# Tuning a minibinder against a Bacteroidota immunity protein

How does a small protein hold on to a surface where acidic side chains, which favor water, sit among nonpolar patches and an exposed strand edge? That is the problem posed by this target, an Immunity protein 30 domain-containing protein from Bacteroidota.

Target sequence: MNASTLNKFLKDKSKVSLLKAEIDAEVSEYKKLMEKIGSSISIYFHEDESTFLNTYGLLNLINQTINGYLKDPELNYICDCLTLAENVEFENEKIKEIVFEIADQEIWGNYKSVDELKAITKILQK

Starting 63-residue minibinder: MTLEELKKPKIPPRGPIRFESREELEAYIAQYPPPVQEKLRRLADAIAEATGELAIPYRIELQ

Backbone model:
């Protein structure tokens, strides 16, 4: 995933198909590795520019997943990329904590449900 | 629902990478860039709290 492609989507949710097309192969690999006991996770995040993740951008990620345009493993992979990046800034600690919470699927045993994602959007809108 | 309520009980990882001491765990983590170190410490602390084990759930390969 190129940071420039992610950043275009974070500013404009209509770019979801462009983002999905770019990450299709690496998300497919990520899914297989996450299902395998004792695996290594491969992260393909090319930080061709810096990323600033604010409330608006995070809501675009979550809402497009609630609406079915972004699949659960795609959301998880993007959040893993963001948590492992060198050149990502989060607007505040609440946004950072939410991204880590979504990314840590292995410890939660599951993807966040639609109801849990909706609850996160309410937290963000306070 | 609060963020704390979204942190439901964690399922222990299957086939974790275990360490014999905190020193070994920290030496392993220190090989990674700072953002990866933060993530691995967060995961290790959650596993220690849930199981009492010094472990991480998986290796991370940055491309």
């Amino acid at each position: 995933m190129n940071a420039s492609t992610l950043n275009k989507f974070l500013k404009d949710k209509s770019k979801v198909s462009l983002l999905k097309a770019e990450i299709d192969a690496e998300v497919s690999e990520y899914k297989k590795l996450m299902e395998k006991i004792g695996s290594s996770i491969s992260i393909y995040f090319h930080e061709d520019e810096s990323t600033f993740l604010n409330t608006y951008g995070l809501l675009n990620l979550i809402n497009q997943t609630i609406n079915g345009y972004l699949k659960d493993p795609e959301l998880n992979y993007i959040c893993d990329c963001l948590t492992l990046a060198e050149n990502v800034e989060f607007e505040n600690e609440k946004i950072k904590e939410i991204v880590f919470e979504i990314a840590d699927q292995e410890i939660w045993g599951n993807y966040k449900s639609v109801d849990e994602l909706k609850a996160i959007t309410k937290i963000l809108q306070k | 629902m609060t963020l704390e309520e979204l942190k439901k009980p964690k399922i222990p990882p299957r086939g974790p990478i275990r360490f014999e001491s905190r020193e070994e765990l920290e030496a392993y983590i220190a090989q990674y860039p700072p953002p990866v170190q933060e993530k691995l410490r967060r995961l290790a602390d959650a596993i220690a709290e849930a199981t009492g084990e010094l472990a991480i759930p998986y290796r991370i390969e940055l491309q």

All structures and binding effects here come from computation, not measurement. Each step mutates the current lead, the best design so far, and only improvements carry forward.

## 1. V36W

Does V36W make the binder–target association less stable? Yes, it is predicted to become far less stable. V36, in the binder's third helix, rests against target L84. With tryptophan there, no reliable bound arrangement emerges, suggesting that the large ring does not fit.

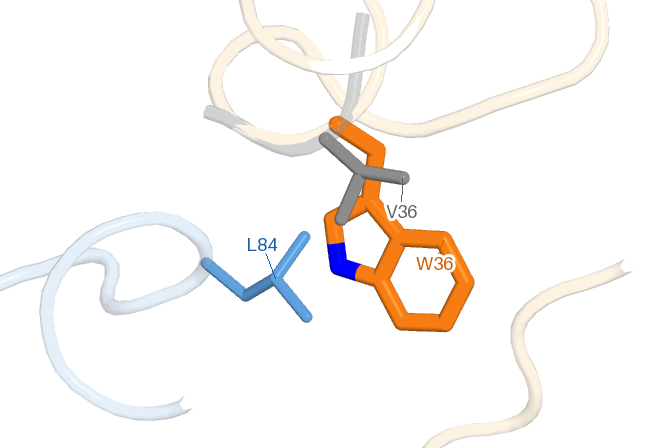
V36W beside target L84, with the old side chain gray, the new one orange and target residues blue. The close-ups each come from a single predicted structure, whose polar contacts are dashed; only those that persist from model to model count as bonds in the text.

## 2. K7R and L54F

Do K7R and L54F disrupt association with the target? No, modelled association improves, and both carry forward. In the binder's first helix, R7 keeps lysine's salt bridge to target E97 and contact with E101, and also reaches W108. Arginine's flat, charged tip suits acids and aromatic rings alike. Position 54, in the second strand, makes no lasting target contact either way, though its contribution cannot be excluded.

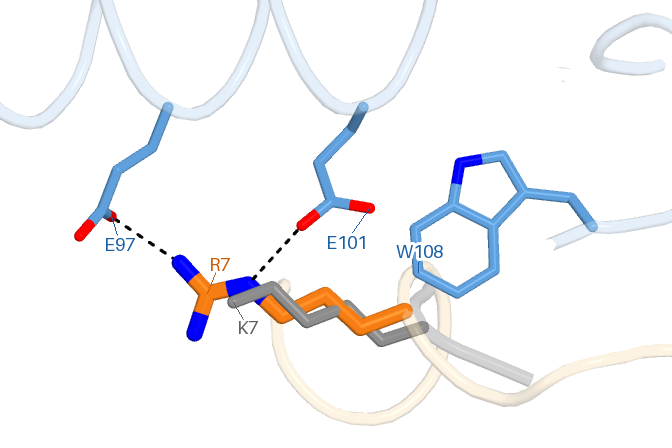
K7R with target E97, E101 and W108.

## 3. R7Y

Does R7Y render the binder less effective? Yes, far less effective in the prediction. Tyrosine still touches target E101 and hydrogen-bonds to the backbone of E97, but gives up the salt bridge and the W108 contact. A neutral ring appears to be a poor substitute for positive charge here.

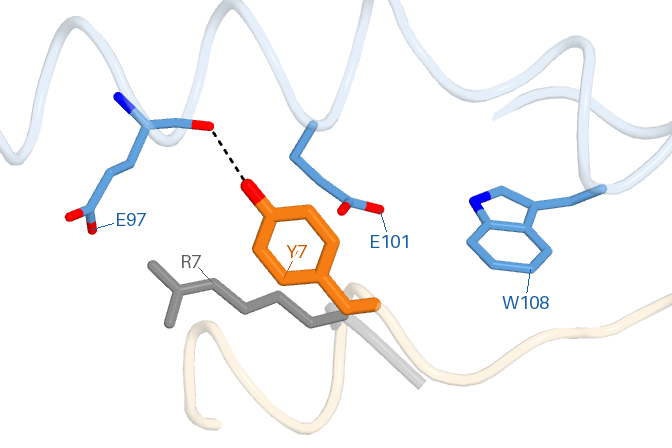
R7Y with target E97, E101 and W108.

## 4. R14N and P16W

Is it correct that the variant with R14N and P16W outperforms the current lead? No, it is predicted to underperform. In this binder loop, P16 lies against target I37 and G38, whereas W16 only grazes I107. R14 has no lasting contact, and N14 merely brushes I37. Losing proline's rigidity may unsettle the loop, but either mutation could be responsible.

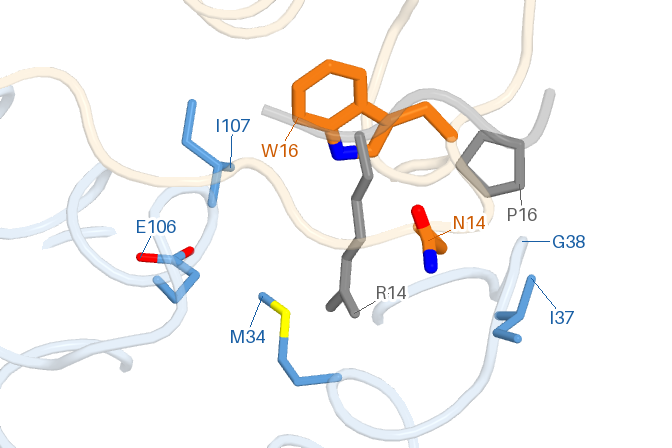
R14N and P16W near target M34, I37, G38, E106 and I107.

## 5. I11G

What's the verdict on I11G? Favorable: computed binding improves, and the mutation is kept. This loop position trades contact with target G109 for a faint touch on W108. Meanwhile, binder R14 gains a backbone hydrogen bond to target I107, and binder K39 a salt bridge to E106, although binder V36 and E38 lose contacts. Glycine's flexibility may let the loop settle more comfortably.

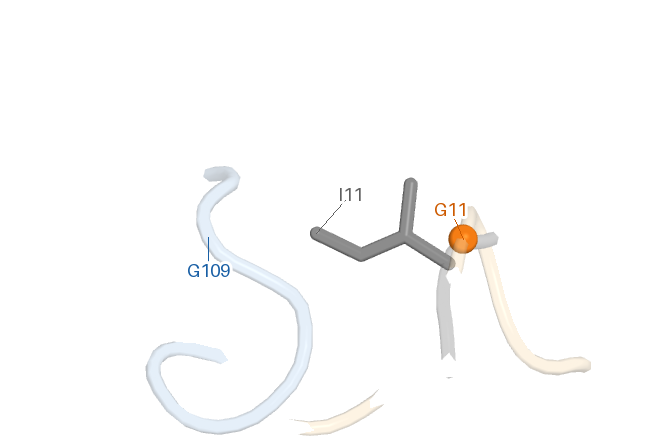
I11G beside target G109.

## 6. T2I and R42K

Do T2I and R42K make the association less stable? Yes, predicted stability falls sharply, leaving no dependable pose. Binder T2, near the chain's start, hardly meets target I123, while R42 in the third helix leans on F100 and pairs with D104. Lysine keeps the charge but has less reach and fewer hydrogen-bonding options, a plausible cause that this pair cannot isolate.

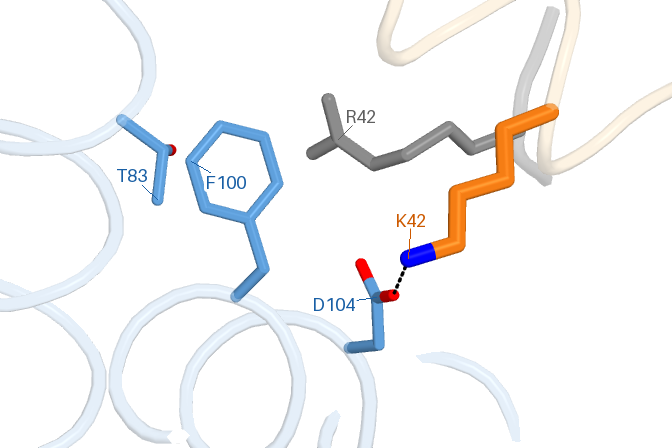
R42K with target T83, F100 and D104.

## 7. R7L and P9I

Do R7L and P9I disrupt association? Yes, severely in the model, and the binder shifts. Position 7 loses its salt bridge to target E97, loop position 9 leaves W108, and both end up near I37. Binder L6 also loses its hold on target K112 and E116. As in step 3, removing the charge may be costly, though losing proline could also matter.

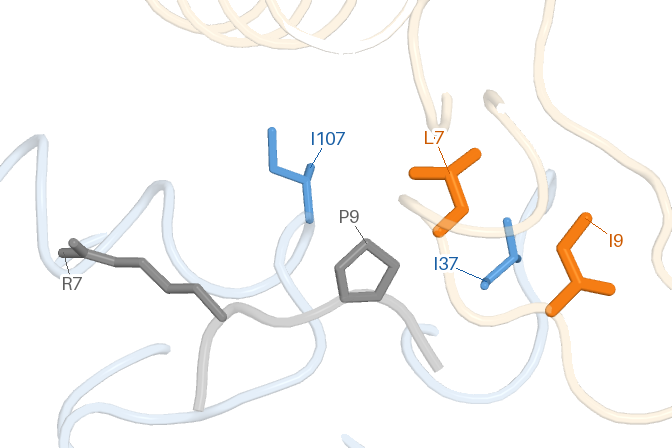
R7L and P9I near target I37 and I107, with the old binder laid onto the new pose.

## 8. L62F

Does L62F make the binder less effective? Yes, it is expected to bind much less well. In the binder's third strand, both side chains contact target I43 and L84, so those partners alone do not explain the drop. Distant contacts change, with binder P13 and P16 losing target I107 and I37, so the bulkier ring may alter how the binder sits.

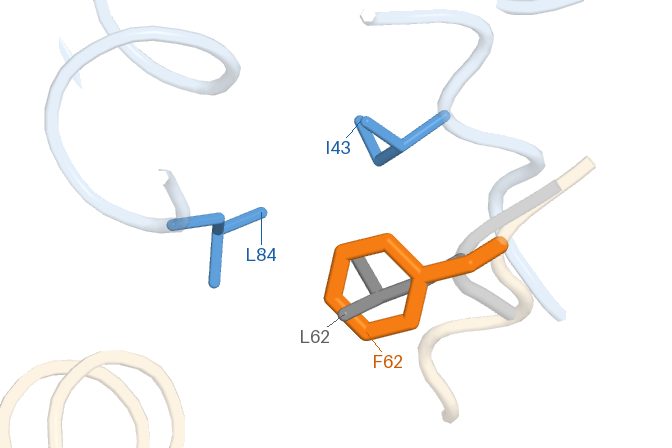
L62F with target I43 and L84.

## 9. R14V and R59E

Does the variant with R14V and R59E outperform the current lead? No, its predicted binding is weaker. In the binder's loop, V14 loses arginine's hydrogen bonds to the backbones of target M34 and I107. In the third strand, E59 preserves backbone pairing with target S39 and I41 but loses a hydrogen bond to G38. The added negative charge may also suit this acidic target poorly.

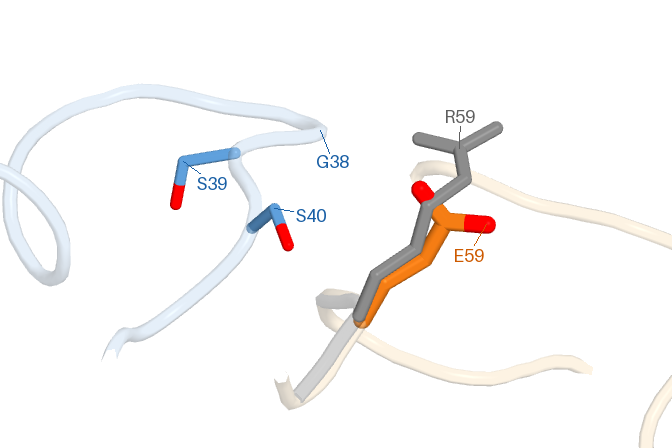
R59E with target G38, S39 and S40.

## 10. I17L

What's the verdict on I17L? Unfavorable, with much weaker computed binding. I17, in the binder's first strand, sits against target G38, while leucine finds no stable contact. Binder R59 also loses its hydrogen bond to G38. The two side chains are the same size, so the position of the branch probably matters.

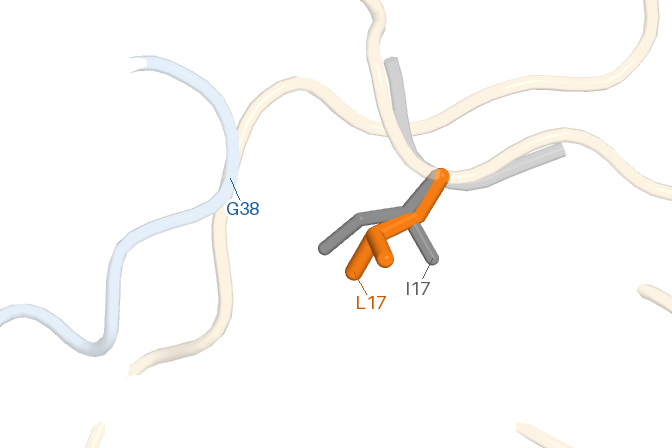
I17L beside target G38.

## 11. I17E

Does I17E make the association less stable? Yes, far less stable by prediction, with no trustworthy placement of the binder. Glutamate replaces the nonpolar group against target G38 with a charge that is costly to bury. Like leucine, it also lacks isoleucine's branch next to the backbone, a shape that favors strands.

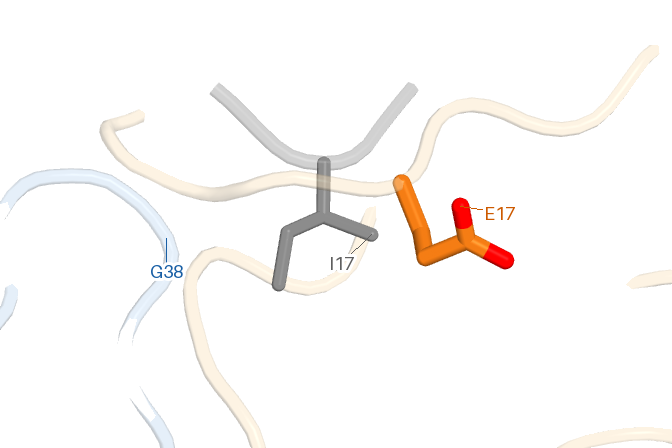
I17E beside target G38.

## 12. P13F and L62Y

Do P13F and L62Y disrupt association? Yes, modelled association suffers greatly, and the pose becomes uncertain. Beforehand, binder loop residue P13 touches target I107 and W108, and L62 touches I43 and L84. Step 8 makes a ring at position 62 suspect, but P13F may add a penalty of its own.

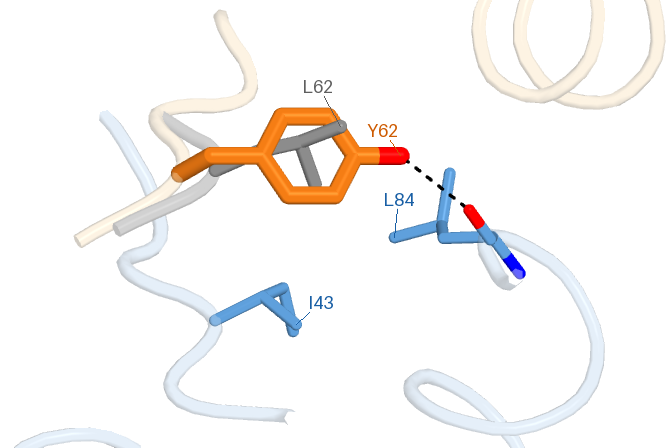
L62Y with target I43 and L84.

## 13. L6K and Y58D

Do L6K and Y58D render the binder less effective? Yes, predicted binding is far poorer, without a convincing complex. In the current lead, first-helix L6 nestles against target E116 and I120, while loop residue Y58 covers M34 and I41 and hydrogen-bonds to E106. Both mutations put charge where nonpolar surfaces meet, so either could do the damage.

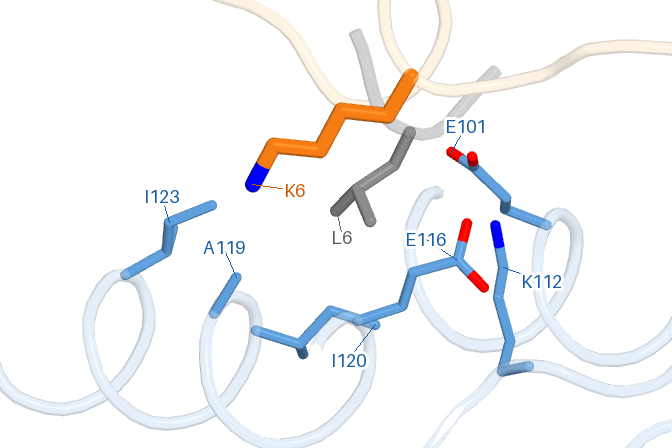
L6K among target E101, K112, E116, A119, I120 and I123.

## 14. L3V and K10L

Is it fair to say that L3V with K10L outperforms the current lead? No, it falls far behind in the model. First-helix V3 adds contacts with target I98 and E101. Loop residue L10 meets W108 and avoids lysine's closeness to the positive target K112, but forfeits the E116 salt bridge. Binder R7 also loses its bridge to E97. The new packing apparently cannot repay those losses.

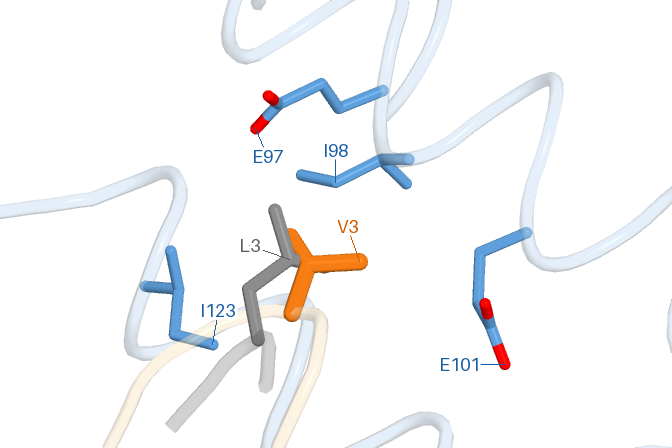
L3V with target E97, I98, E101 and I123.

## 15. R42K and Y58L

What's the verdict on R42K with Y58L? Unfavorable: expected binding is much weaker, and no clear pose remains. Leucine is nonpolar but cannot supply tyrosine's hydrogen bond to target E106, and lysine may not reproduce arginine's fit against F100 and D104. Both binder positions figure in earlier setbacks, but neither is ever changed alone.

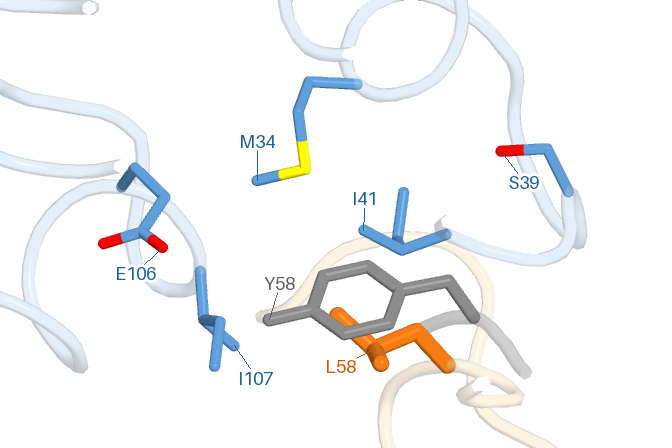
Y58L with target M34, S39, I41, E106 and I107.

## 16. L43Q and A46R

Do L43Q and A46R make the association less stable? No, it is predicted to become more stable, and both are kept. In the binder's third helix, Q43 turns leucine's simple contact with target D104 into a hydrogen bond while still touching I107. R46 exchanges alanine's W108 contact for salt bridges to E101 and D104 and contact with I107. Both offer polar tips to acids, which probably explains their joint benefit.

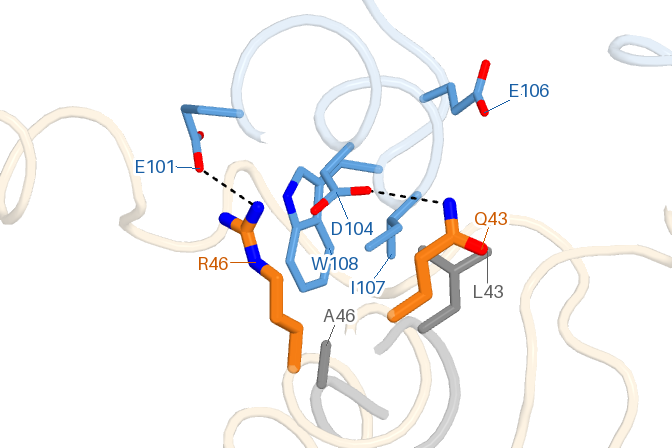
L43Q and A46R with target E101, D104, E106, I107 and W108.

## What does this target want from a binder?

The best design comes from step 16 and carries K7R, I11G, L43Q, A46R and L54F. It is predicted to bind far better than the start, with a confidently modelled interface.

Final sequence: MTLEELRKPKGPPRGPIRFESREELEAYIAQYPPPVQEKLRRQADRIAEATGEFAIPYRIELQ

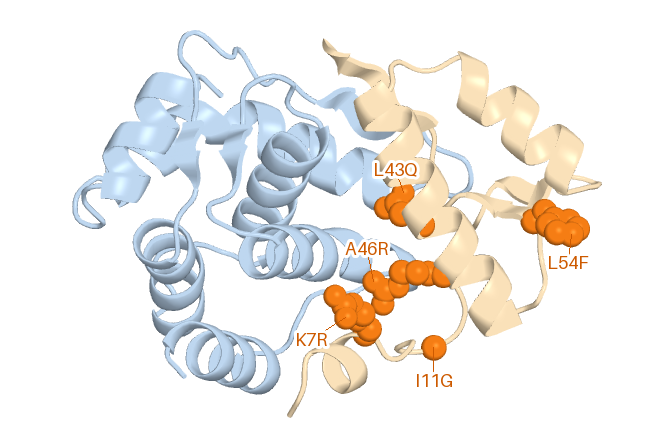
The final complex, with the target pale blue, the binder pale orange and side chains that differ from the start as orange spheres.

The predictions favor positive and hydrogen-bonding side chains facing the target's acids. Binder R7, R42 and R46 share target E97, E101 and D104, with Q43 also bonding to D104. Binder K10 pairs with target E116, and K39 with D80.

They also favor closely fitted shapes. The binder's last strand pairs with the backbone of target S39, I41 and I43. Compact V36 and L62 meet target L84, I17 meets G38, L6 meets I120, and Y58 spans M34, I41 and E106. Glycine is preferred to isoleucine at binder position 11, perhaps because it frees the loop.

The clearest things to avoid, according to single mutations, are large rings at binder positions 36 and 62, a neutral ring in place of R7, and even a subtle reshaping of I17. Paired mutations suggest, less firmly, keeping the loop prolines and the interface's positive residues, and leaving positions 6 and 58 uncharged.